The binder covered a surface of Alteromonas signal peptidase I formed by an exposed β-strand and the neighboring loops and short helical segments, where aromatic and aliphatic side chains lay among a few charged ones.

Target sequence: MSERYDLLFDWQQDRCLNTRVFFVDTWDRELDRNHLMVVDFPIDTGPIRKGDLVIKRVVGMPGEVMTYNSMSIETDTGFQFTSDIRKGAEHIGYTFPERSVLALSNNEYFLAGDLPYSFDSRYWGAINEQHIYGKAYAVF

Starting sequence of the 66-residue minibinder: QRFGKEPKFDEEKLKTDPDYREAKEIALKENPGKYFPPSPTGKSIIVEVKLKNGKWVDLPVIYPKQ

Folding the sequences together gives this model.
Amino acid sequence: MSERYDLLFDWQQDRCLNTRVFFVDTWDRELDRNHLMVVDFPIDTGPIRKGDLVIKRVVGMPGEVMTYNSMSIETDTGFQFTSDIRKGAEHIGYTFPERSVLALSNNEYFLAGDLPYSFDSRYWGAINEQHIYGKAYAVF
Amino acid sequence: QRFGKEPKFDEEKLKTDPDYREAKEIALKENPGKYFPPSPTGKSIIVEVKLKNGKWVDLPVIYPKQ
Repeated sequence: MSERYDLLFDWQQDRCLNTRVFFVDTWDRELDRNHLMVVDFPIDTGPIRKGDLVIKRVVGMPGEVMTYNSMSIETDTGFQFTSDIRKGAEHIGYTFPERSVLALSNNEYFLAGDLPYSFDSRYWGAINEQHIYGKAYAVF
Repeated sequence: QRFGKEPKFDEEKLKTDPDYREAKEIALKENPGKYFPPSPTGKSIIVEVKLKNGKWVDLPVIYPKQ
């Protein structure tokens, strides 16, 4: 069994990314913007349970200031990410503030999925780098 | 407990800053019973609230941690 590489399958009906199969390098924790991060989730939160492997896109890098709502994410470095999660929010009875601001520490990332049901950093905030499982690559 | 915890507010600002108090009242009135899910870091965020006079006020709130 490879100790470094993994294959992960997203069998969810309500996907957060437009891909179902991911190749994972568990020794590579050098995540840049737009890379796919696999997180070994450290807590129970909403539908996520502690120990779940969660795959999301890196949209906020260490040290950045995130400004966001249910439809868009912006960084103080000029990056913009547009993804409308109002359908997912409505489904769980959650209403986003019109404008939220989160300053990332030097060991934190801000993560988002591409699709409307993504349950991501817009709900639960930053992820500490110690919880990175690896870097994912979309296969199919 | 899907989305189960009321956020924490800055108690000193509640005592000393009337704009902060108004911002809290507006946020809670517009979203009564809305709760934040637990955050892996428990780090505070800033919710920006527009007061009745048009002024924008930062409302620091603390995510619950597990």

All structures and binding outcomes were computational estimates, and none was measured. Each step mutated the best binder so far, called the parent, and was compared with it.

## Step 1

Pro38Gln and Pro40Ile altered one binder loop. Pro38 had packed against target Thr45 and hydrogen-bonded to it through the backbone, while Pro40 had nestled among target Phe41, Ile43, Trp124 and Ile127. The predicted effect was to reduce binding, and the parent was kept. The variant could not be placed reliably on the target. Proline restricts backbone rotation, so losing two may have loosened the loop.

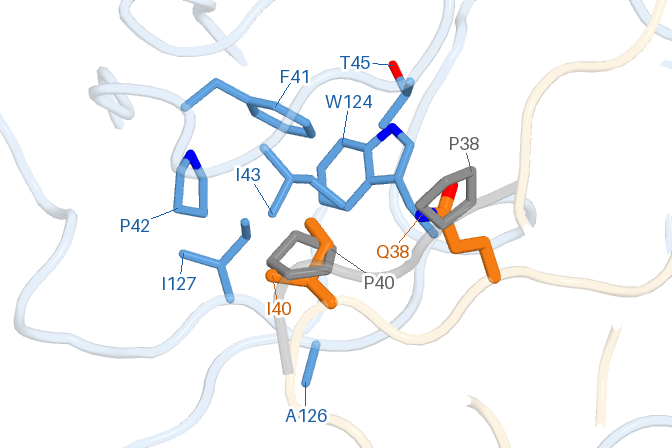
Pro40Ile and Pro38Gln near target Phe41, Ile43, Thr45 and Trp124, with old side chains in gray, new ones in orange and target residues in blue. Dashes in these pictures mark polar contacts in a single prediction; the description keeps to bonds found in a majority of the models.

## Step 2

Pro40Lys alone replaced the ring in that hydrophobic pocket. Predicted binding deteriorated sharply, and the parent stayed. Again no dependable bound structure emerged, but a flexible, charged side chain probably suited the nonpolar site poorly.

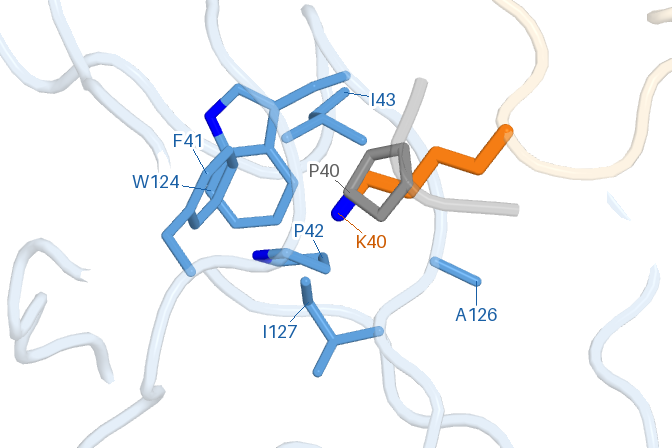
Pro40Lys with target Phe41, Ile43, Trp124 and Ile127.

## Step 3

Glu30Leu changed a residue in the binder's second helix that had no steady target contact. Relative to the parent, it made a better predicted binder and was carried forward. Leu30 packed against target Thr95 and Pro97, although binder Phe3 lost contact with target Phe119. Leucine probably covered nonpolar surface that a carboxylate could not use.

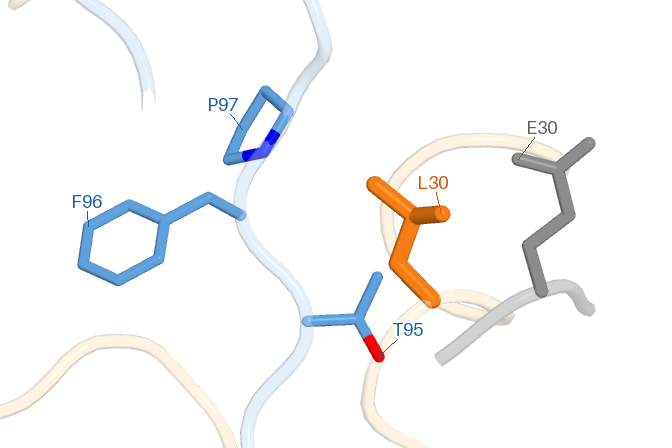
Glu30Leu with target Thr95, Phe96 and Pro97, the old binder superposed on the new pose.

## Step 4

Ala27Tyr changed a residue of the same helix that lacked steady target contact, and Phe36Pro a loop residue that had only grazed target Tyr94. Placed in the parent, the pair shifted predicted binding favorably, and both were retained. Tyr27 packed on target Pro97 and Pro36 on target Tyr94, while Leu30 left target Thr95. Aromatic rings stack well against proline, so either new contact could have helped.

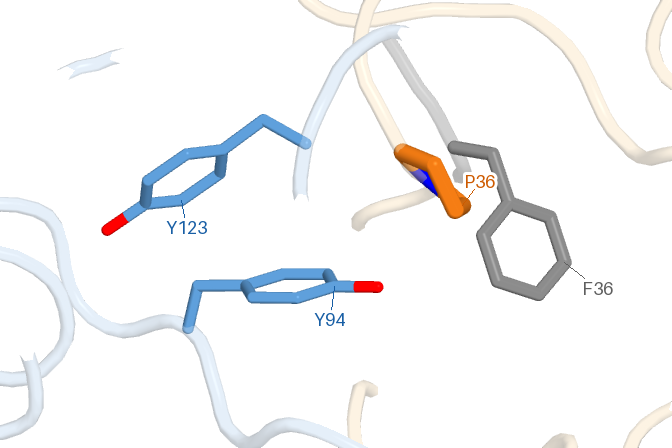
Phe36Pro with target Tyr94 and Tyr123.

## Step 5

Pro38Arg replaced the loop proline lying against target Thr45. It produced essentially unaltered predicted binding and was not adopted. Arg38 kept the backbone hydrogen bond to Thr45, packed on target Ile43 and hydrogen-bonded to the backbone of target Asp44. These contacts may have offset the loss of the ring.

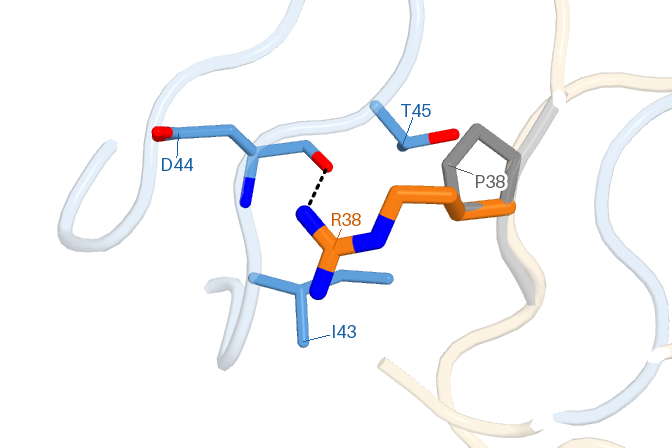
Pro38Arg with target Ile43, Asp44 and Thr45.

## Step 6

Leu30Phe and Pro40Val changed the residue resting on target Pro97 and the one in the pocket, which now also included target Pro42. Their predicted effect was to reduce binding greatly, and both were discarded. Phe30 merely brushed target Thr95. Val40 retained the pocket contacts and formed a backbone hydrogen bond with target Trp124, but binder Pro38 and Ser39 lost their bonds to target Thr45 and Trp124. Either the disturbed loop or the lost Pro97 contact could have been responsible.

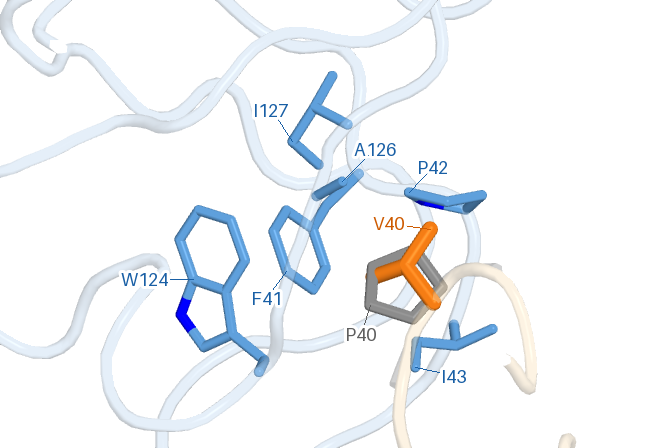
Pro40Val with target Phe41, Pro42, Ile43, Trp124 and Ile127.

## Step 7

Pro40Arg replaced the pocket proline, and Ile46Leu a strand residue whose backbone paired with target Val101. Predicted binding deteriorated markedly, leaving the parent in place. Leu46 preserved the pairing, whereas Arg40 lost the pocket packing and only skimmed target Tyr68 and Trp124 to Ala126. Binder Lys34 and Pro38 also lost hydrogen bonds. The arginine was the likelier cause.

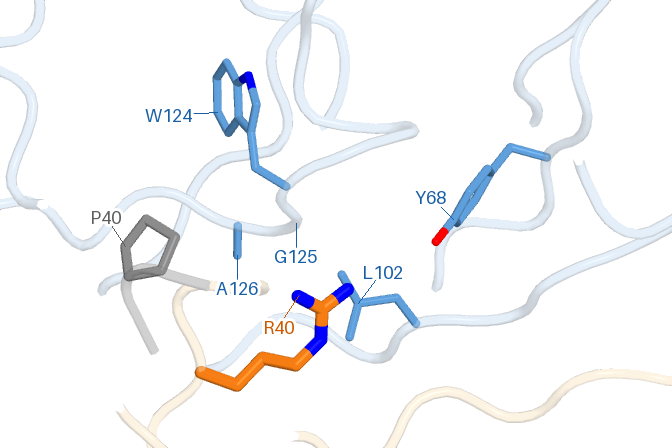
Pro40Arg with target Tyr68, Trp124, Gly125 and Ala126, the old binder superposed on the new pose.

## Step 8

Pro40Asn put a small amide in place of the pocket proline. It made a much poorer predicted binder and was set aside. Asn40 had only glancing contact with target Pro42, Ala126 and His131. Binder Pro37 moved off target Phe119 and Tyr123, and Pro38 lost its hydrogen bond. Even an uncharged polar group apparently failed to anchor the loop.

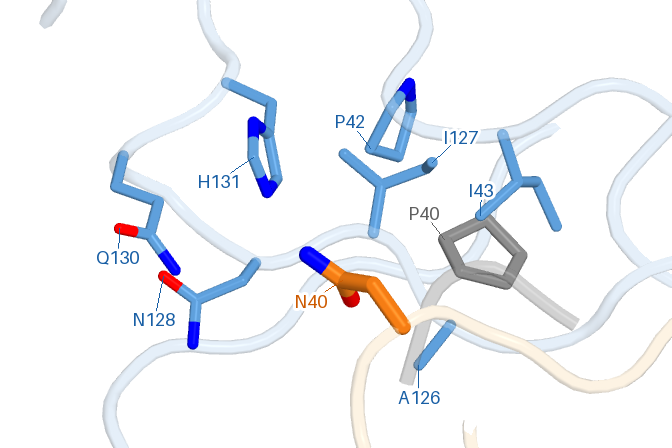
Pro40Asn with target Pro42, Ala126 and His131.

## Step 9

Leu30Glu restored the original residue where leucine had packed on target Pro97, and Tyr35Met changed a loop residue at the fringe of target Tyr94. Together they shifted predicted binding very unfavorably and were dropped. Met35 remained marginal, and Glu30 scarcely reached target Thr95. Binder Arg2 also approached the like-charged target Arg49. The result agreed with step 3, although methionine's share was unresolved.

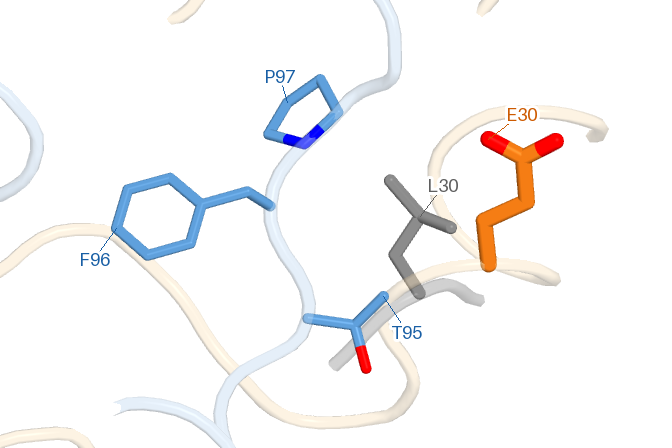
Leu30Glu with target Thr95, Phe96 and Pro97.

## Step 10

Lys34Arg changed a loop residue hydrogen-bonded to the backbone of target Ile92, and Pro60Asn a second-strand residue without steady target contact. The pair produced tighter predicted binding and entered the parent. Arg34 made the same hydrogen bond and Asn60 stayed off the interface, so the contacts did not explain the gain.

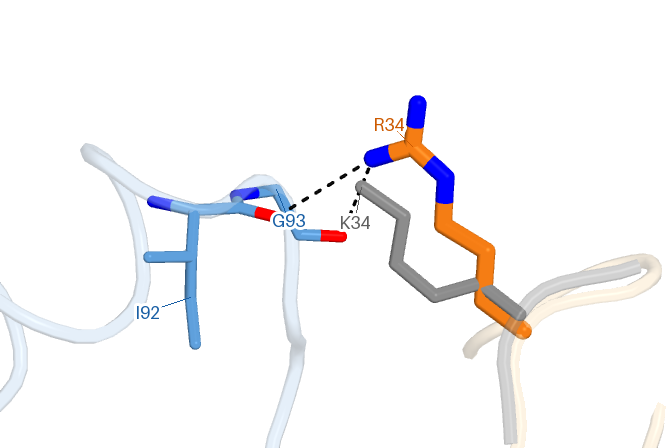
Lys34Arg with target Ile92 and Gly93.

## Step 11

Gln1Arg changed the binder's first residue, which had packed on target Ile92. It did essentially nothing to predicted binding, and the parent was kept. Arg1 lay loosely beside target Gly46 and Pro47, suggesting that the terminal contact contributed little.

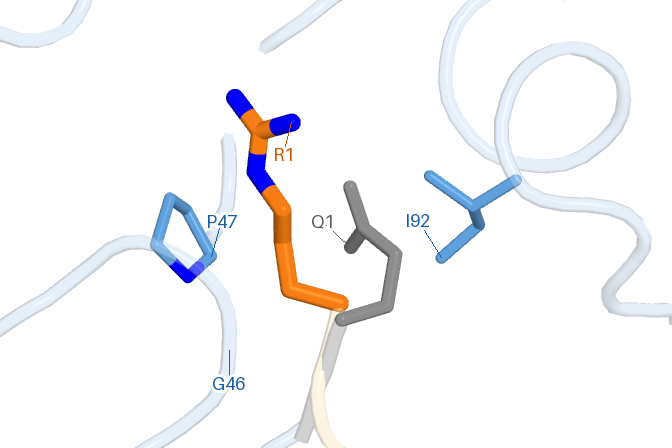
Gln1Arg with target Gly46, Pro47 and Ile92.

## Step 12

Leu30Arg and Arg34Lys altered the residues contacting target Pro97 and the Ile92 backbone, respectively. Predicted binding deteriorated, and neither was retained. Arg30 packed on target Thr95 and Pro97, but binder Tyr27 lost Pro97, and Lys34 bonded to the backbone of target Gly93 instead. Displacement of the tyrosine or the switched hydrogen bond might have accounted for the decline.

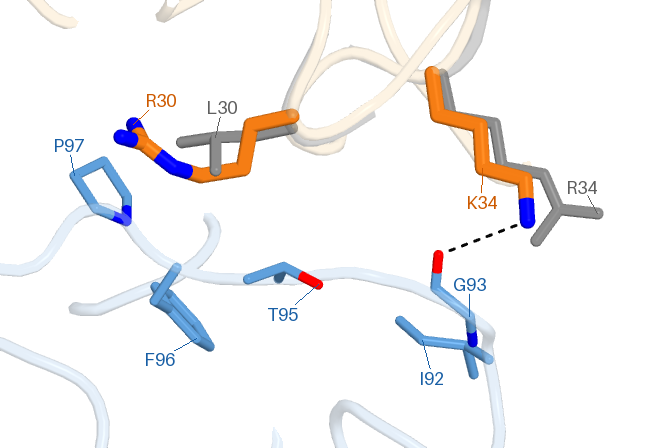
Leu30Arg and Arg34Lys with target Ile92, Gly93, Thr95 and Pro97.

## Step 13

Asn31Arg changed a loop residue that had packed on target Tyr94 and Thr95 and hydrogen-bonded to the latter's backbone, while Pro40Phe enlarged the pocket residue. They made a far poorer predicted binder and were discarded. No trustworthy pose was obtained. Both side chains may have been too large for their sites.

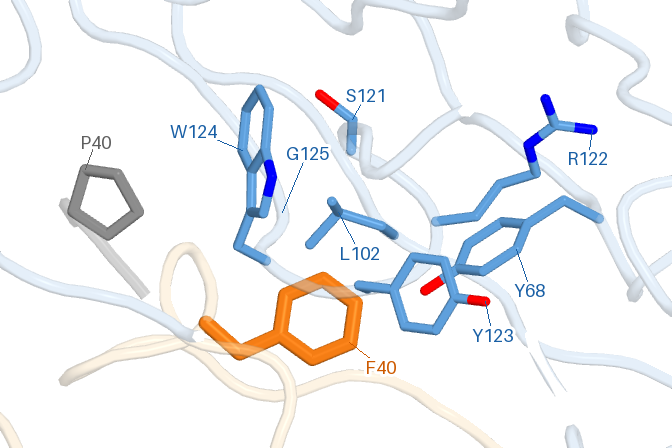
Pro40Phe with target Tyr68, Leu102, Tyr123 and Trp124, the variant superposed on the earlier design's pose.

## Step 14

Phe3Tyr added a hydroxyl to a loop residue packed against target Ile92. It left predicted binding about where it was and was not carried forward. Tyr3 touched Ile92 only lightly, while binder Thr41 gained contact with target Ile127. The amino-terminal segment again appeared tolerant.

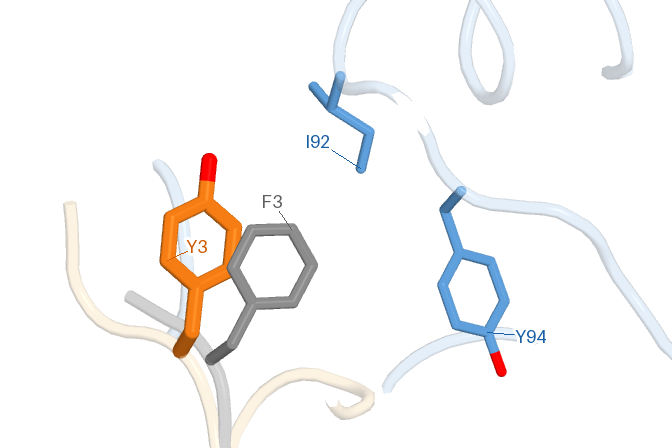
Phe3Tyr with target Ile92 and Tyr94.

## Step 15

Val47Ile and Glu48Arg altered the binder's first strand. Val47 had packed on target Pro97, and Glu48 had formed a salt bridge and a backbone hydrogen bond with target Arg99. The pair produced much weaker predicted binding, and the parent stayed. Ile47 kept Pro97 and added target Ser100. Arg48 kept the backbone bond but set a positive charge beside Arg99, probably turning attraction into repulsion.

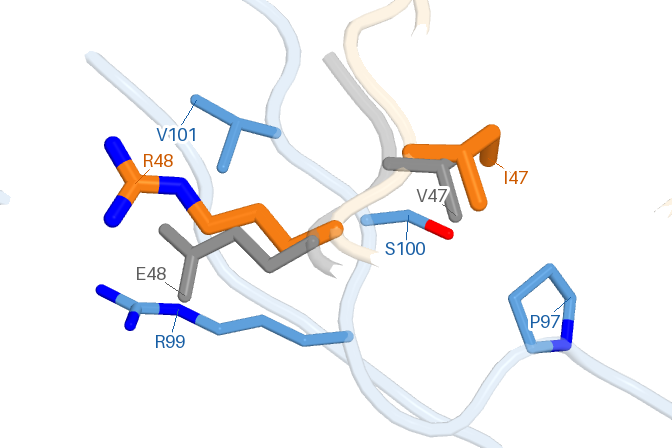
Glu48Arg and Val47Ile with target Pro97, Arg99 and Ser100.

## Step 16

Ser39Leu and Thr41Lys flanked the pocket proline. Ser39 had hydrogen-bonded to the backbone of target Trp124, and Thr41 had packed on target Ala126. The predicted effect was a large reduction in binding, and both were dropped. Leu39 packed on Trp124 but had no hydroxyl to bond with it, and Lys41 made no steady contact. Binder Pro37 and Pro38 lost target Tyr123 and Thr45, respectively, suggesting that the loop had been unseated.

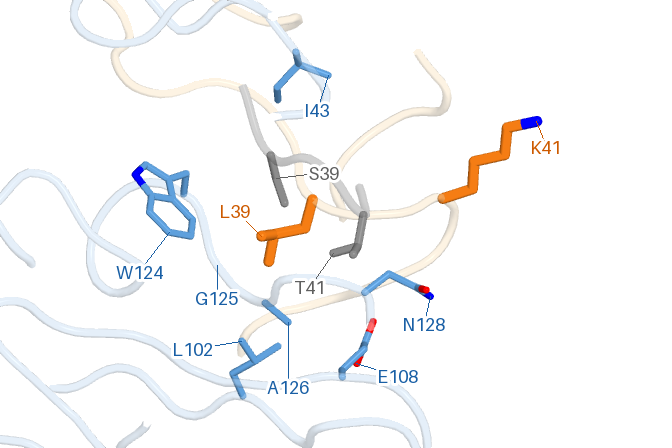
Ser39Leu and Thr41Lys with target Trp124, Gly125 and Ala126.

## Step 17

Pro40Leu alone exchanged the pocket proline for a larger aliphatic residue. Predicted binding deteriorated, and proline was kept. Leu40 retained the pocket contacts and formed a backbone hydrogen bond with target Trp124, yet binder Pro38 and Ser39 lost their hydrogen bonds, as with valine. The loss was milder than with lysine or asparagine, suggesting that hydrophobicity mattered but that proline also shaped the loop.

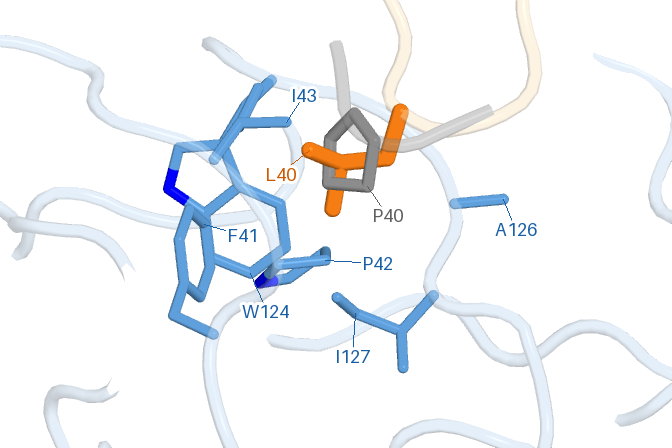
Pro40Leu with target Phe41, Pro42, Ile43, Trp124 and Ile127.

## Step 18

Glu48Arg alone reversed the charge of the residue paired with target Arg99. It made a much poorer predicted binder and was not adopted. Arg48 still packed on Arg99, but like charges met, and both the salt bridge and the backbone hydrogen bond disappeared. This mutation could therefore have accounted for the loss in step 15.

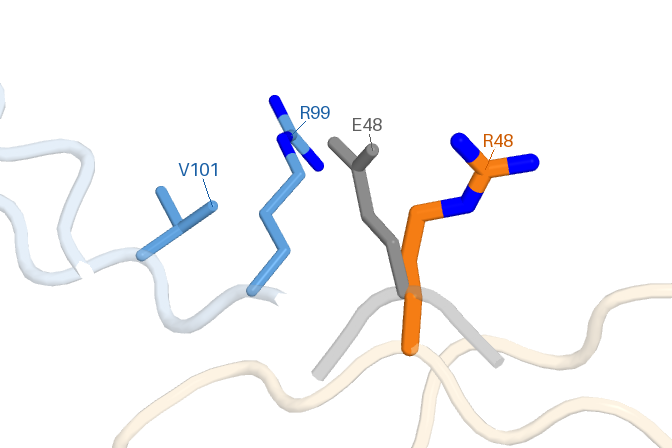
Glu48Arg with target Arg99 and Val101.

## Step 19

Asn31Tyr replaced the loop residue contacting target Tyr94 and Thr95, and Pro37Phe the one packed on target Phe119 and Tyr123. Together they shifted predicted binding unfavorably, and the parent was kept. Phe37 additionally reached target Gly46, Ile92 and Tyr94, while Tyr31 lay on target Thr95 to Pro97 without asparagine's hydrogen bond. Binder Leu30 and Pro36 lost target Pro97 and Tyr94, respectively, so the new rings may have crowded out better-fitting contacts.

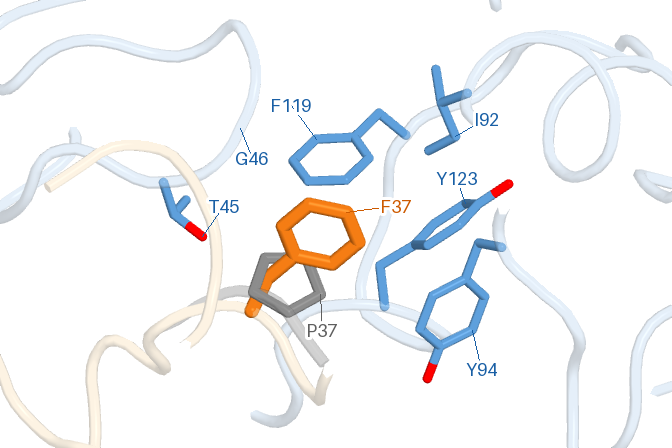
Pro37Phe with target Gly46, Ile92, Tyr94, Phe119 and Tyr123.

## The final design

The best design arose in step 10 and carried Ala27Tyr, Glu30Leu, Lys34Arg, Phe36Pro and Pro60Asn. It was predicted to bind far better than the starting binder, with a confidently modelled interface.

Final sequence: QRFGKEPKFDEEKLKTDPDYREAKEIYLKLNPGRYPPPSPTGKSIIVEVKLKNGKWVDLNVIYPKQ

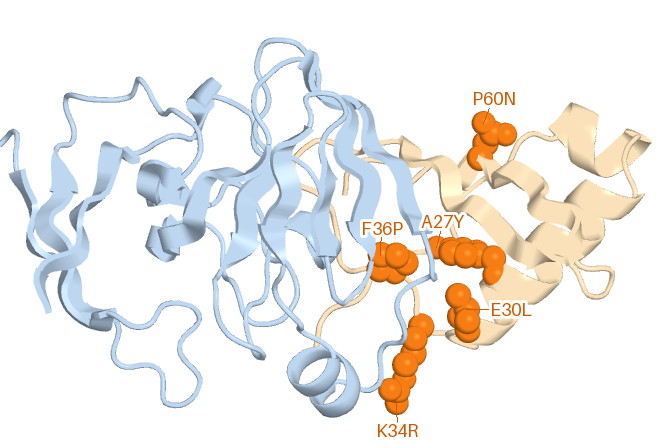
The final complex, with the target in pale blue, the binder in pale orange and side chains differing from the start as orange spheres.

The predictions favored proline at binder position 40, in the pocket of target Phe41, Pro42, Ile43, Trp124 and Ile127. Every variant replacing it fared worse, and charged or polar residues were especially disfavored. They also favored an acidic residue at binder position 48, opposite target Arg99, over a positive one. Beside it, the backbone of binder Ile46 paired with target Val101, and binder Lys43 formed a salt bridge with target Glu108, although neither interaction was tested alone.

Around target Tyr94 to Pro97, the predictions favored nonpolar packing by binder Leu30 and, as a pair, Tyr27 and Pro36. On the evidence of combined mutations, they also favored keeping binder Asn31, Arg34 and Ser39 as hydrogen-bond donors to the target backbone, and avoiding bulkier residues that displaced neighboring contacts. Binder positions 1, 3 and 38 each tolerated the single substitution tried there.